Scientist: The target is the tRNA (cytidine/uridine-2'-O-)-methyltransferase TrmJ from Gammaproteobacteria.

Target sequence: MLSVVLVEPARAANVGAAARAMKTMGFTQLILIGSQPHLEDEARWVAHGATDILDNARVLDSFDDLRAEFDLLIATTARERGSPRTFLNPEELAITLGQSGAQSMALVFGRESSGLSNQELSQCDLFSYVPLAGDYPSLNLGQAVMVYTYALSGVERTIGLQTRDADERQIQSLKHKANELANQLGLSEQDKLRPWLQDSIGRLSERDCKLAHQLISDIMSKING

Starting minibinder: SEEDREFAAFARELLDITEEIVNTPGVSPEYRAAIRFFQIRLFNAMGNILEARRELREARAEVRAGGGRFTPAERREYRRLARLLGQ

Here is the predicted structure of the unmutated complex.
């Protein structure tokens, strides 16, 4: 759903800290562009109990590869610009993402020393920065990731609920079909296989309700025909 | 137990039926993946963990052999099944 993207991270400790922040707040999808410091021992030491996030991290060669994979690209920056762009704080970003209808989102963090390039920024859809109480120092990468993963932790939950509500009538129809299939197979009313079948069809419908209906119908046709 | 033996017989019937369906000409890659994931869940429910793990690997290899990739939804289900099967 939401991936954390680090563009050319320089320091293994910062990648480890980012992974730790991600796991703390329930995010698992890490992407690195243009460097691989997550492979160094220091990243693993700093990540502590979050080394699974480092192990599953994807590495891309260039920023251009993100456009094809995500509905929304969100740029983070430490600096305001004289640009006409609208910049959201993390709380405003959470509201905006919760209302967006996007199914896949990339939250993009730039290089420690130089941030995101103008070309990289031009490819992003939304822009965010963390307003700080003082002028200095800026957040390091791990701190920034922690702020955003905290602010966005509720967005994943909200989107999941909305998807569930939208599919409720289709899921009930599928559960009825699953009961019909169980009857055609000769299962007794109290057989524990009925709830297993209901659960299995429910999980399939989370992926694609049309494919779930098609599979049940094709199975029933083979039994009868 | 008696219920476990009945489930195994039921599951084998469904595996046979779904294998016939998946081998029908014109089955789309998306439908094929849905059928394979259902079969993996059947193998796991039968207690055939080694077969379930093998079928999980074969489902990925089958998509790659066709020059494709799992969709995001299919990748989520693949990862969920991998965790369930201790992969």
């Amino acid at each position: 759903m939401l991936s954390v993207v680090l563009v050319e991270p320089a320091r293994a400790a910062n990648v480890g800290a980012a992974a730790r922040a991600m796991k703390t707040m329930g995010f698992t999808q890490l992407i690195l562009i243009g460097s691989q410091p997550h492979l160094e021992d220091e990243a693993r030491w700093v990540a502590h109990g979050a080394t699974d996030i480092l192990d599953n991290a994807r590495v891309l060669d260039s920023f251009d590869d993100l456009r094809a994979e995500f509905d929304l690209l969100i740029a983070t920056t430490a600096r305001e610009r004289g640009s006409p762009r609208t910049f959201l704080n993390p709380e405003e970003l959470a509201i905006t993402l919760g209302q967006s209808g996007a199914q896949s989102m990339a939250l993009v963090f730039g290089r420690e020393s130089s941030g995101l390039s103008n070309q990289e920024l031009s490819q992003c859809d939304l822009f965010s920065y963390v307003p700080l109480a003082g002028d200095y120092p800026s957040l390091n990468l791990g701190q920034a990731v922690m702020v955003y993963t905290y602010a966005l932790s509720g967005v994943e939950r909200t989107i999941g609920l909305q998807t569930r509500d939208a599919d409720e009538r289709q899921i009930q129809s599928l559960k009825h079909k699953a009961n019909e299939l169980a009857n055609q197979l000769g299962l007794s009313e109290q057989d524990k296989l009925r709830p297993w079948l209901q659960d299995s069809i429910g999980r399939l419908s989370e992926r694609d309700c049309k494919l779930a209906h098609q599979l049940i119908s094709d199975i029933m046709s083979k039994i009868n025909g | 137990s008696e219920e476990d033996r009945e489930f195994a017989a039921f599951a084998r019937e469904l595996l046979d039926i779904t294998e016939e369906i998946v081998n029908t000409p014109g089955v789309s890659p998306e439908y094929r993946a849905a059928i394979r994931f259902f079969q993996i869940r059947l193998f796991n429910a039968m207690g055939n963990i080694l077969e379930a793990r093998r079928e999980l690997r074969e489902a990925r290899a089958e998509v790659r052999a066709g020059g494709g990739r799992f969709t995001p939804a299919e990748r989520r289900e693949y990862r969920r099944l991998a965790r369930l099967l201790g992969q």

Colleague: Every structure and binding outcome here comes from a prediction model, not from measurement.

Scientist: What does L42->F do in the binder's second helix?

Colleague: Predicted binding is reduced. L42 rests against the target's W196, and with phenylalanine the binder cannot be placed reliably. The rigid ring may fit poorly beside the tryptophan.

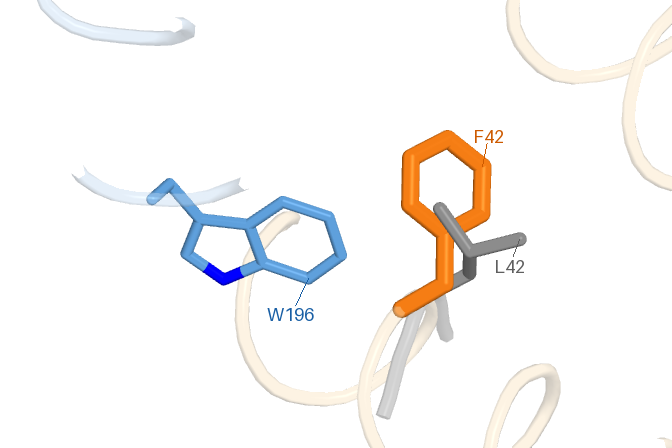
Binder change L42->F beside target W196, with the old side chain gray, the new one orange and the target blue. Here and below, any dashes link polar atoms that lie close in one sampled model; some don't hold up in repeat predictions, and the text doesn't count them.

Scientist: And I17->L/Y31->S?

Colleague: The modelled interface deteriorates sharply, leaving the binding position uncertain. In the first helix, I17 touches the target's I219, K222 and I223. In the second, Y31 lies against target L211, Q214 and L215, hydrogen-bonding to D218 and the nearby backbone. Serine is probably too short to substitute, though either change could be responsible.

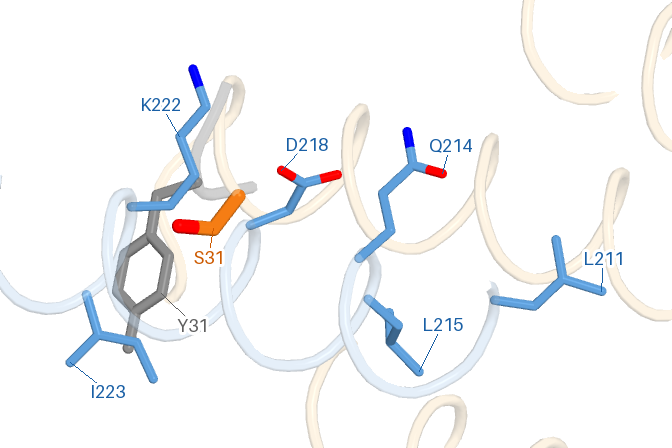
Y31->S with target L211, Q214, L215 and D218.

Scientist: What about A34->K/A45->K, both in the second helix?

Colleague: That is strongly disfavored by the calculation, and no dependable complex emerges. A34 grazes the target's L204, R207 and L211, while A45 meets W196. Long, charged side chains may suit these largely hydrophobic spots poorly, but their effects can't be separated.

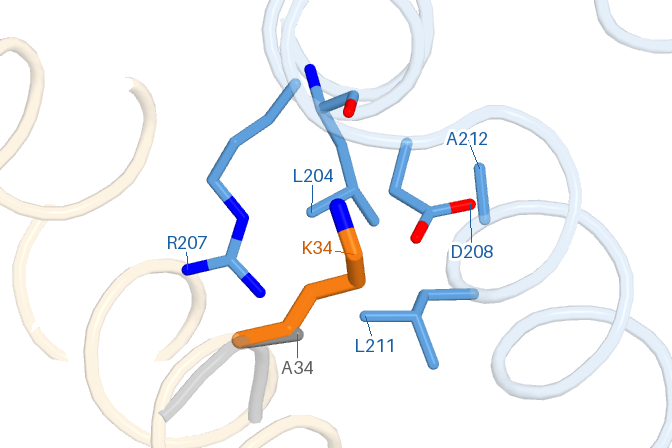
A34->K near target L204, R207 and L211.

Scientist: How does F43->Y fare in the same helix?

Colleague: Predicted binding is essentially unchanged. Neither ring makes lasting contact with the target, so the added hydroxyl presumably has little to act on. The starting design remains the current lead.

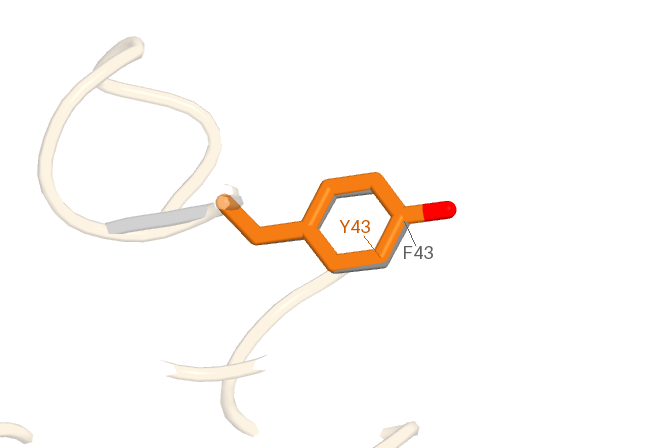
F43->Y, with no target residue close enough to show.

Scientist: And I21->Y in the first helix?

Colleague: It comes out far behind in the prediction. I21 nestles against the target's D218, I219 and K222, whereas the tyrosine version finds no convincing placement. The site seems to have little room for a large ring.

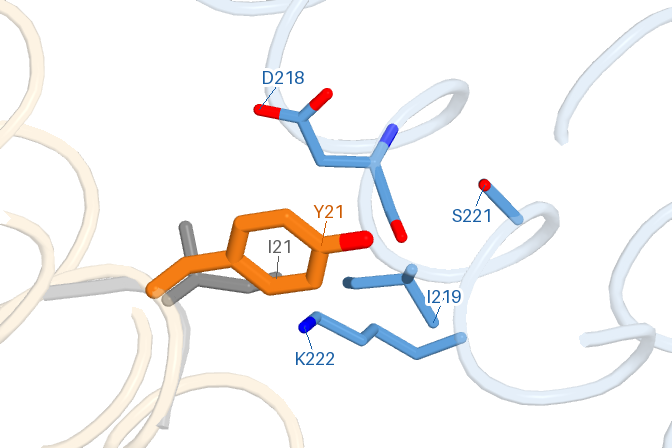
I21->Y beside target D218, I219 and K222.

Scientist: What happens with P29->L/T71->M?

Colleague: The modelled interface improves, making this the current lead. Position 29, in the second helix, stays off the target. In the loop, methionine reaches the target's S100, where threonine had no stable partner. Elsewhere, binder E13 gains target L185, while F37 loses R207. The longer reach may help, but so might removing a proline from a helix.

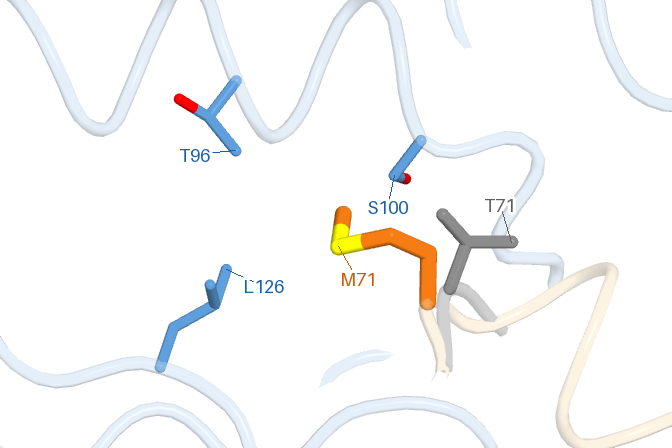
T71->M near target T96, S100 and L126.

Scientist: On that background, what about Y31->L/R69->L?

Colleague: It underperforms badly in silico, with no trustworthy arrangement. Leucine can make neither Y31's hydrogen bonds to the target nor the salt bridge from loop residue R69 to target D125. Either loss could matter.

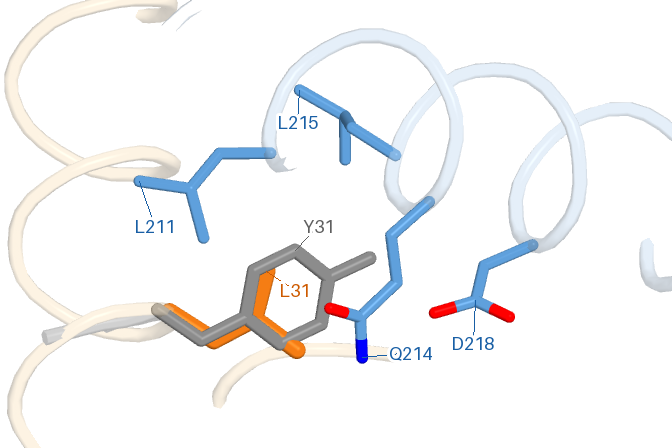
Y31->L with target L211, Q214, L215 and D218.

Scientist: And E20->L in the first helix?

Colleague: Predicted binding is reduced. E20 lies along the target's K222, and leucine loses that contact. An acidic side chain is probably the better neighbor for this lysine.

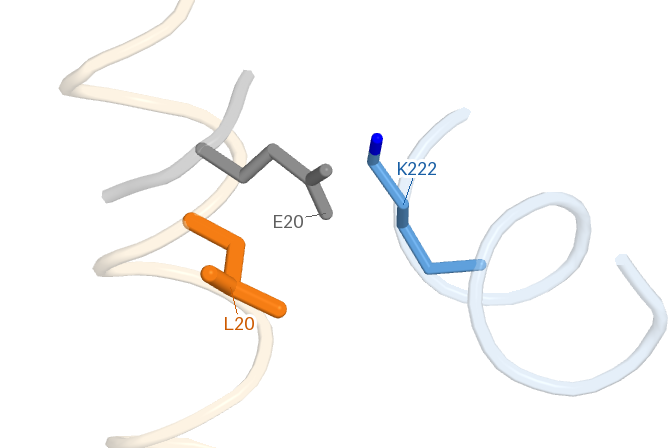
E20->L near target K222.

Scientist: How about R41->F in the second helix?

Colleague: The calculation disfavors it. Both side chains touch the target's W196, so that contact doesn't explain the result. Farther away, binder D4 and F7 lose their hold on target K192, which may contribute.

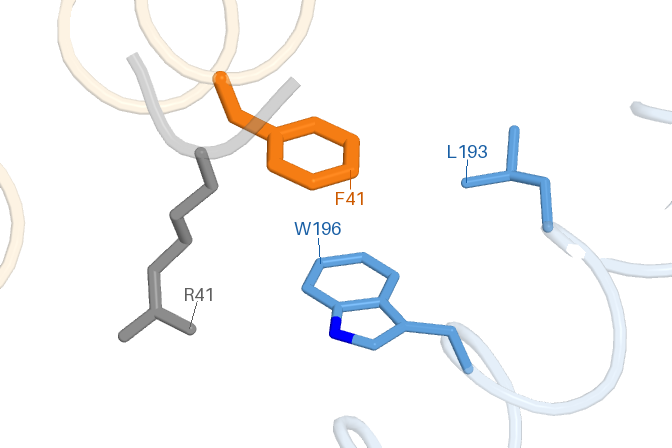
R41->F near target L193 and W196.

Scientist: What does T18->E/R69->K give?

Colleague: The modelled interface deteriorates severely, and the binder's placement becomes doubtful. T18, in the first helix, sits against the target's I219, an unwelcoming neighbor for a carboxylate. Lysine keeps position 69 positive but might pair differently with target D125. Neither change is tested alone.

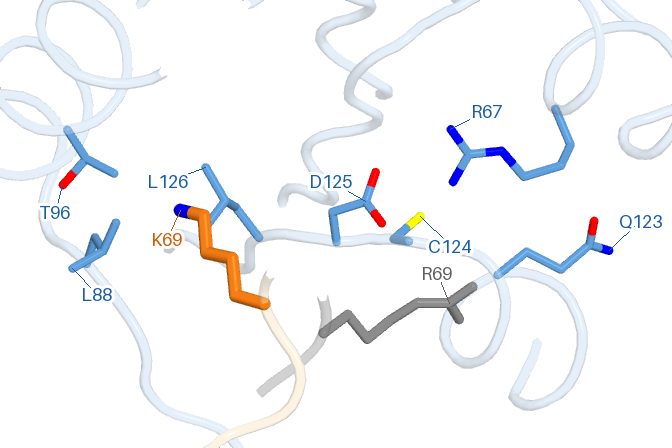
R69->K near target R67, C124 and D125.

Scientist: And P72->K in the fourth helix?

Colleague: It comes out behind in the prediction. Proline tucks against the target's D71, L72, S100 and A102, while lysine keeps none of those contacts. Binder R75 also loses its hydrogen bond to the backbone of target D71. The compact ring may both fill this spot and position the helix.

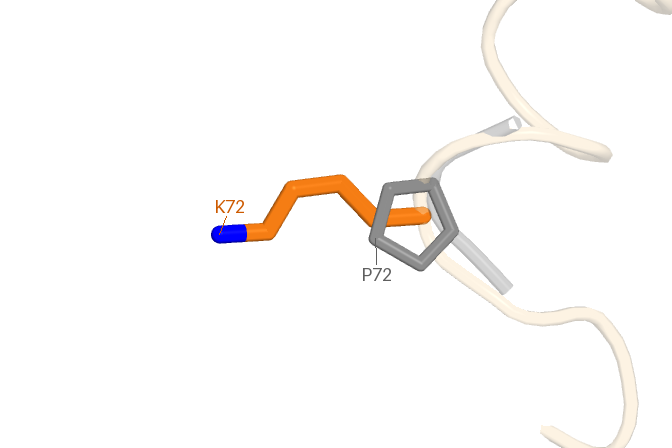
P72->K, with no target residue near enough to draw.

Scientist: What about I21->V/I35->W?

Colleague: Predicted binding is greatly reduced, with no clear docking position. Valine shortens the side chain facing the target's D218, I219 and K222, while tryptophan adds bulk where I35, in the second helix, meets target L215. A gap, crowding or both could be at work.

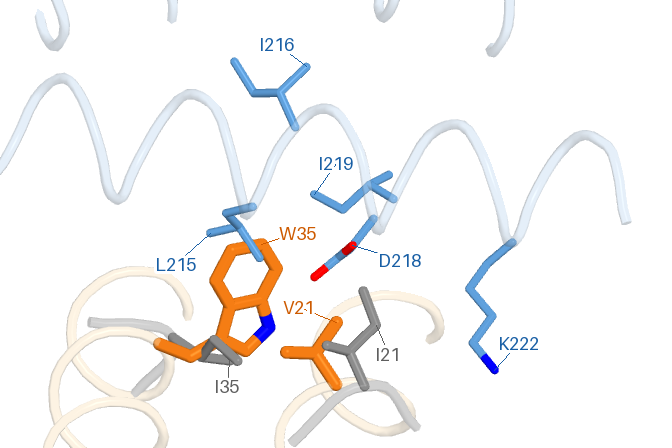
I21->V/I35->W near target L215, D218, I219 and K222.

Scientist: And E3->K/L42->I?

Colleague: This design underperforms in silico. E3, in the first helix, only brushes the target's Q190 and K192, and lysine makes no lasting contact. Isoleucine still meets target W196, but binder D4 loses its salt bridge to K192. Added positive charge near K192 or altered branching at 42 might explain it.

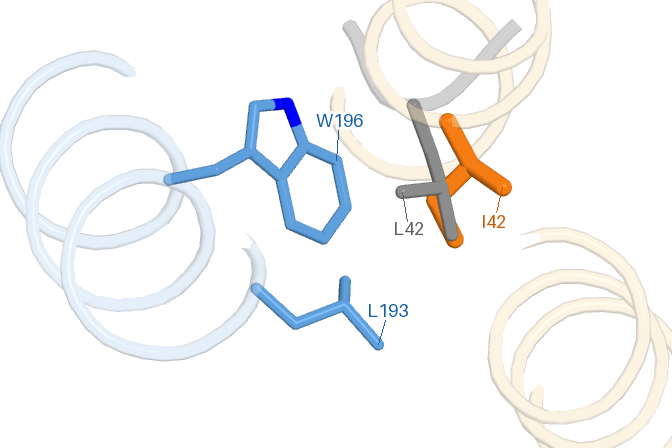
L42->I near target L193 and W196.

Scientist: How does E3->V/L42->R compare with the current lead?

Colleague: It falls far behind in the prediction and yields no reliable complex. Arginine puts a charge where leucine covers the target's W196. That seems likelier to matter than losing E3's glancing contact, although this design can't distinguish them.

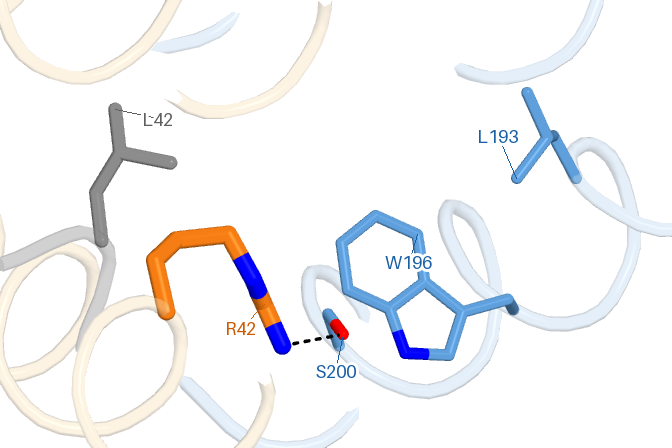
L42->R near target L193, W196 and S200.

Scientist: What about E6->R/R41->Y?

Colleague: It is favored by the calculation and becomes the current lead. In the first helix, E6 sits uncomfortably close to the target's likewise negative D191, and arginine forms a salt bridge there instead. Position 41 trades target W196 for R203. Relieving the repulsion is an appealing explanation, but tyrosine may contribute too, even though phenylalanine at 41 fell behind.

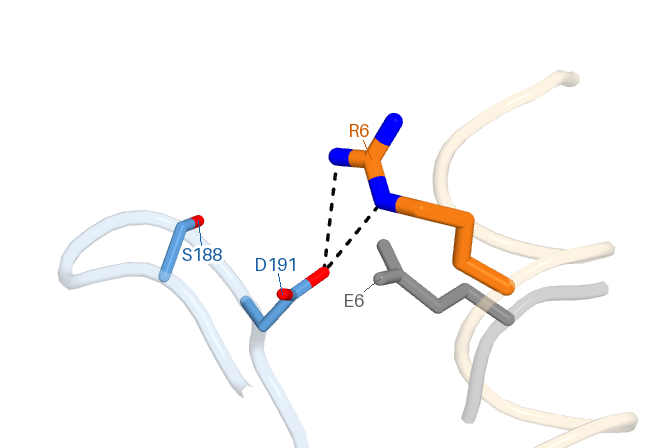
E6->R near target S188 and D191.

Scientist: And F10->Q, also in the first helix?

Colleague: Predicted binding is improved, so the change is kept. F10 touches the target's L187 and L193. Glutamine gives up L193, retains L187 and adds a hydrogen bond to D191. A polar tip apparently suits this boundary between leucines and an acid.

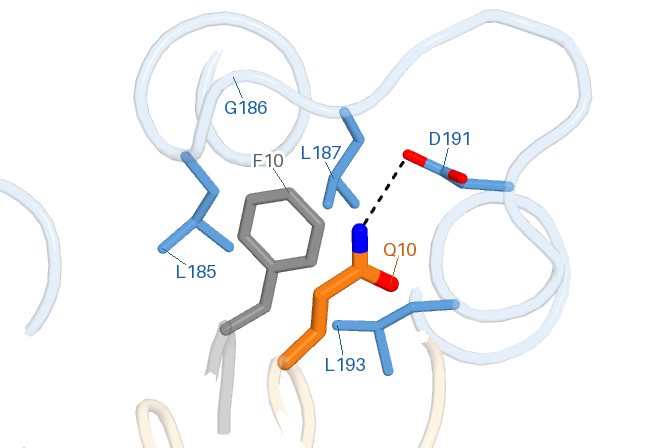
F10->Q with target L187, D191 and L193.

Scientist: Which design is best overall?

Colleague: That last one, carrying E6->R/F10->Q/P29->L/R41->Y/T71->M. It far outperforms the start in silico, and its modelled interface is confident.

Final sequence: SEEDRRFAAQARELLDITEEIVNTPGVSLEYRAAIRFFQIYLFNAMGNILEARRELREARAEVRAGGGRFMPAERREYRRLARLLGQ

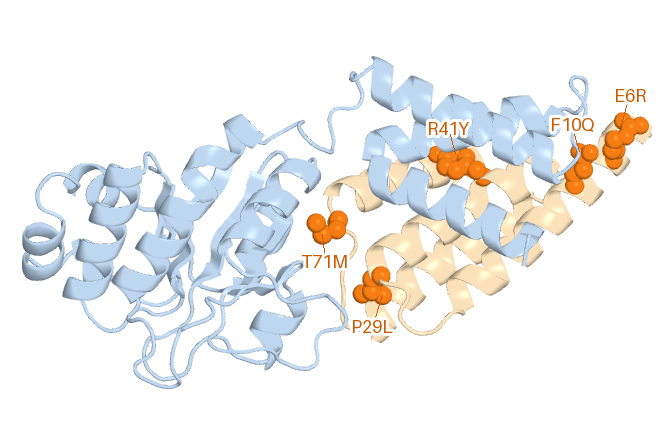
The final complex, with the target pale blue, the binder pale orange and the changed side chains as orange spheres.

Scientist: So what does this target want from a binder?

Colleague: The predictions favor snug, mostly hydrophobic side chains along its helices. Binder L14, I17, T18 and I21 gather around target I219, while F38, L42 and A45 cover W196. Y31 supplies both a ring against target L215 and a hydrogen bond to D218.

Around that core, they favor polar complementarity: binder R6 and Q10 for target D191, and acidic D4 and E20 for K192 and K222. Binder Y41 lies against target R203, and M71 and a compact P72 engage the patch around L72 and L126.

They suggest avoiding larger rings at binder positions 21 and 42, leucine at 20 and lysine at 72. With less certainty, because those changes came in pairs, they also argue against replacing Y31 or R69, or adding charge at 18, 34, 42 or 45.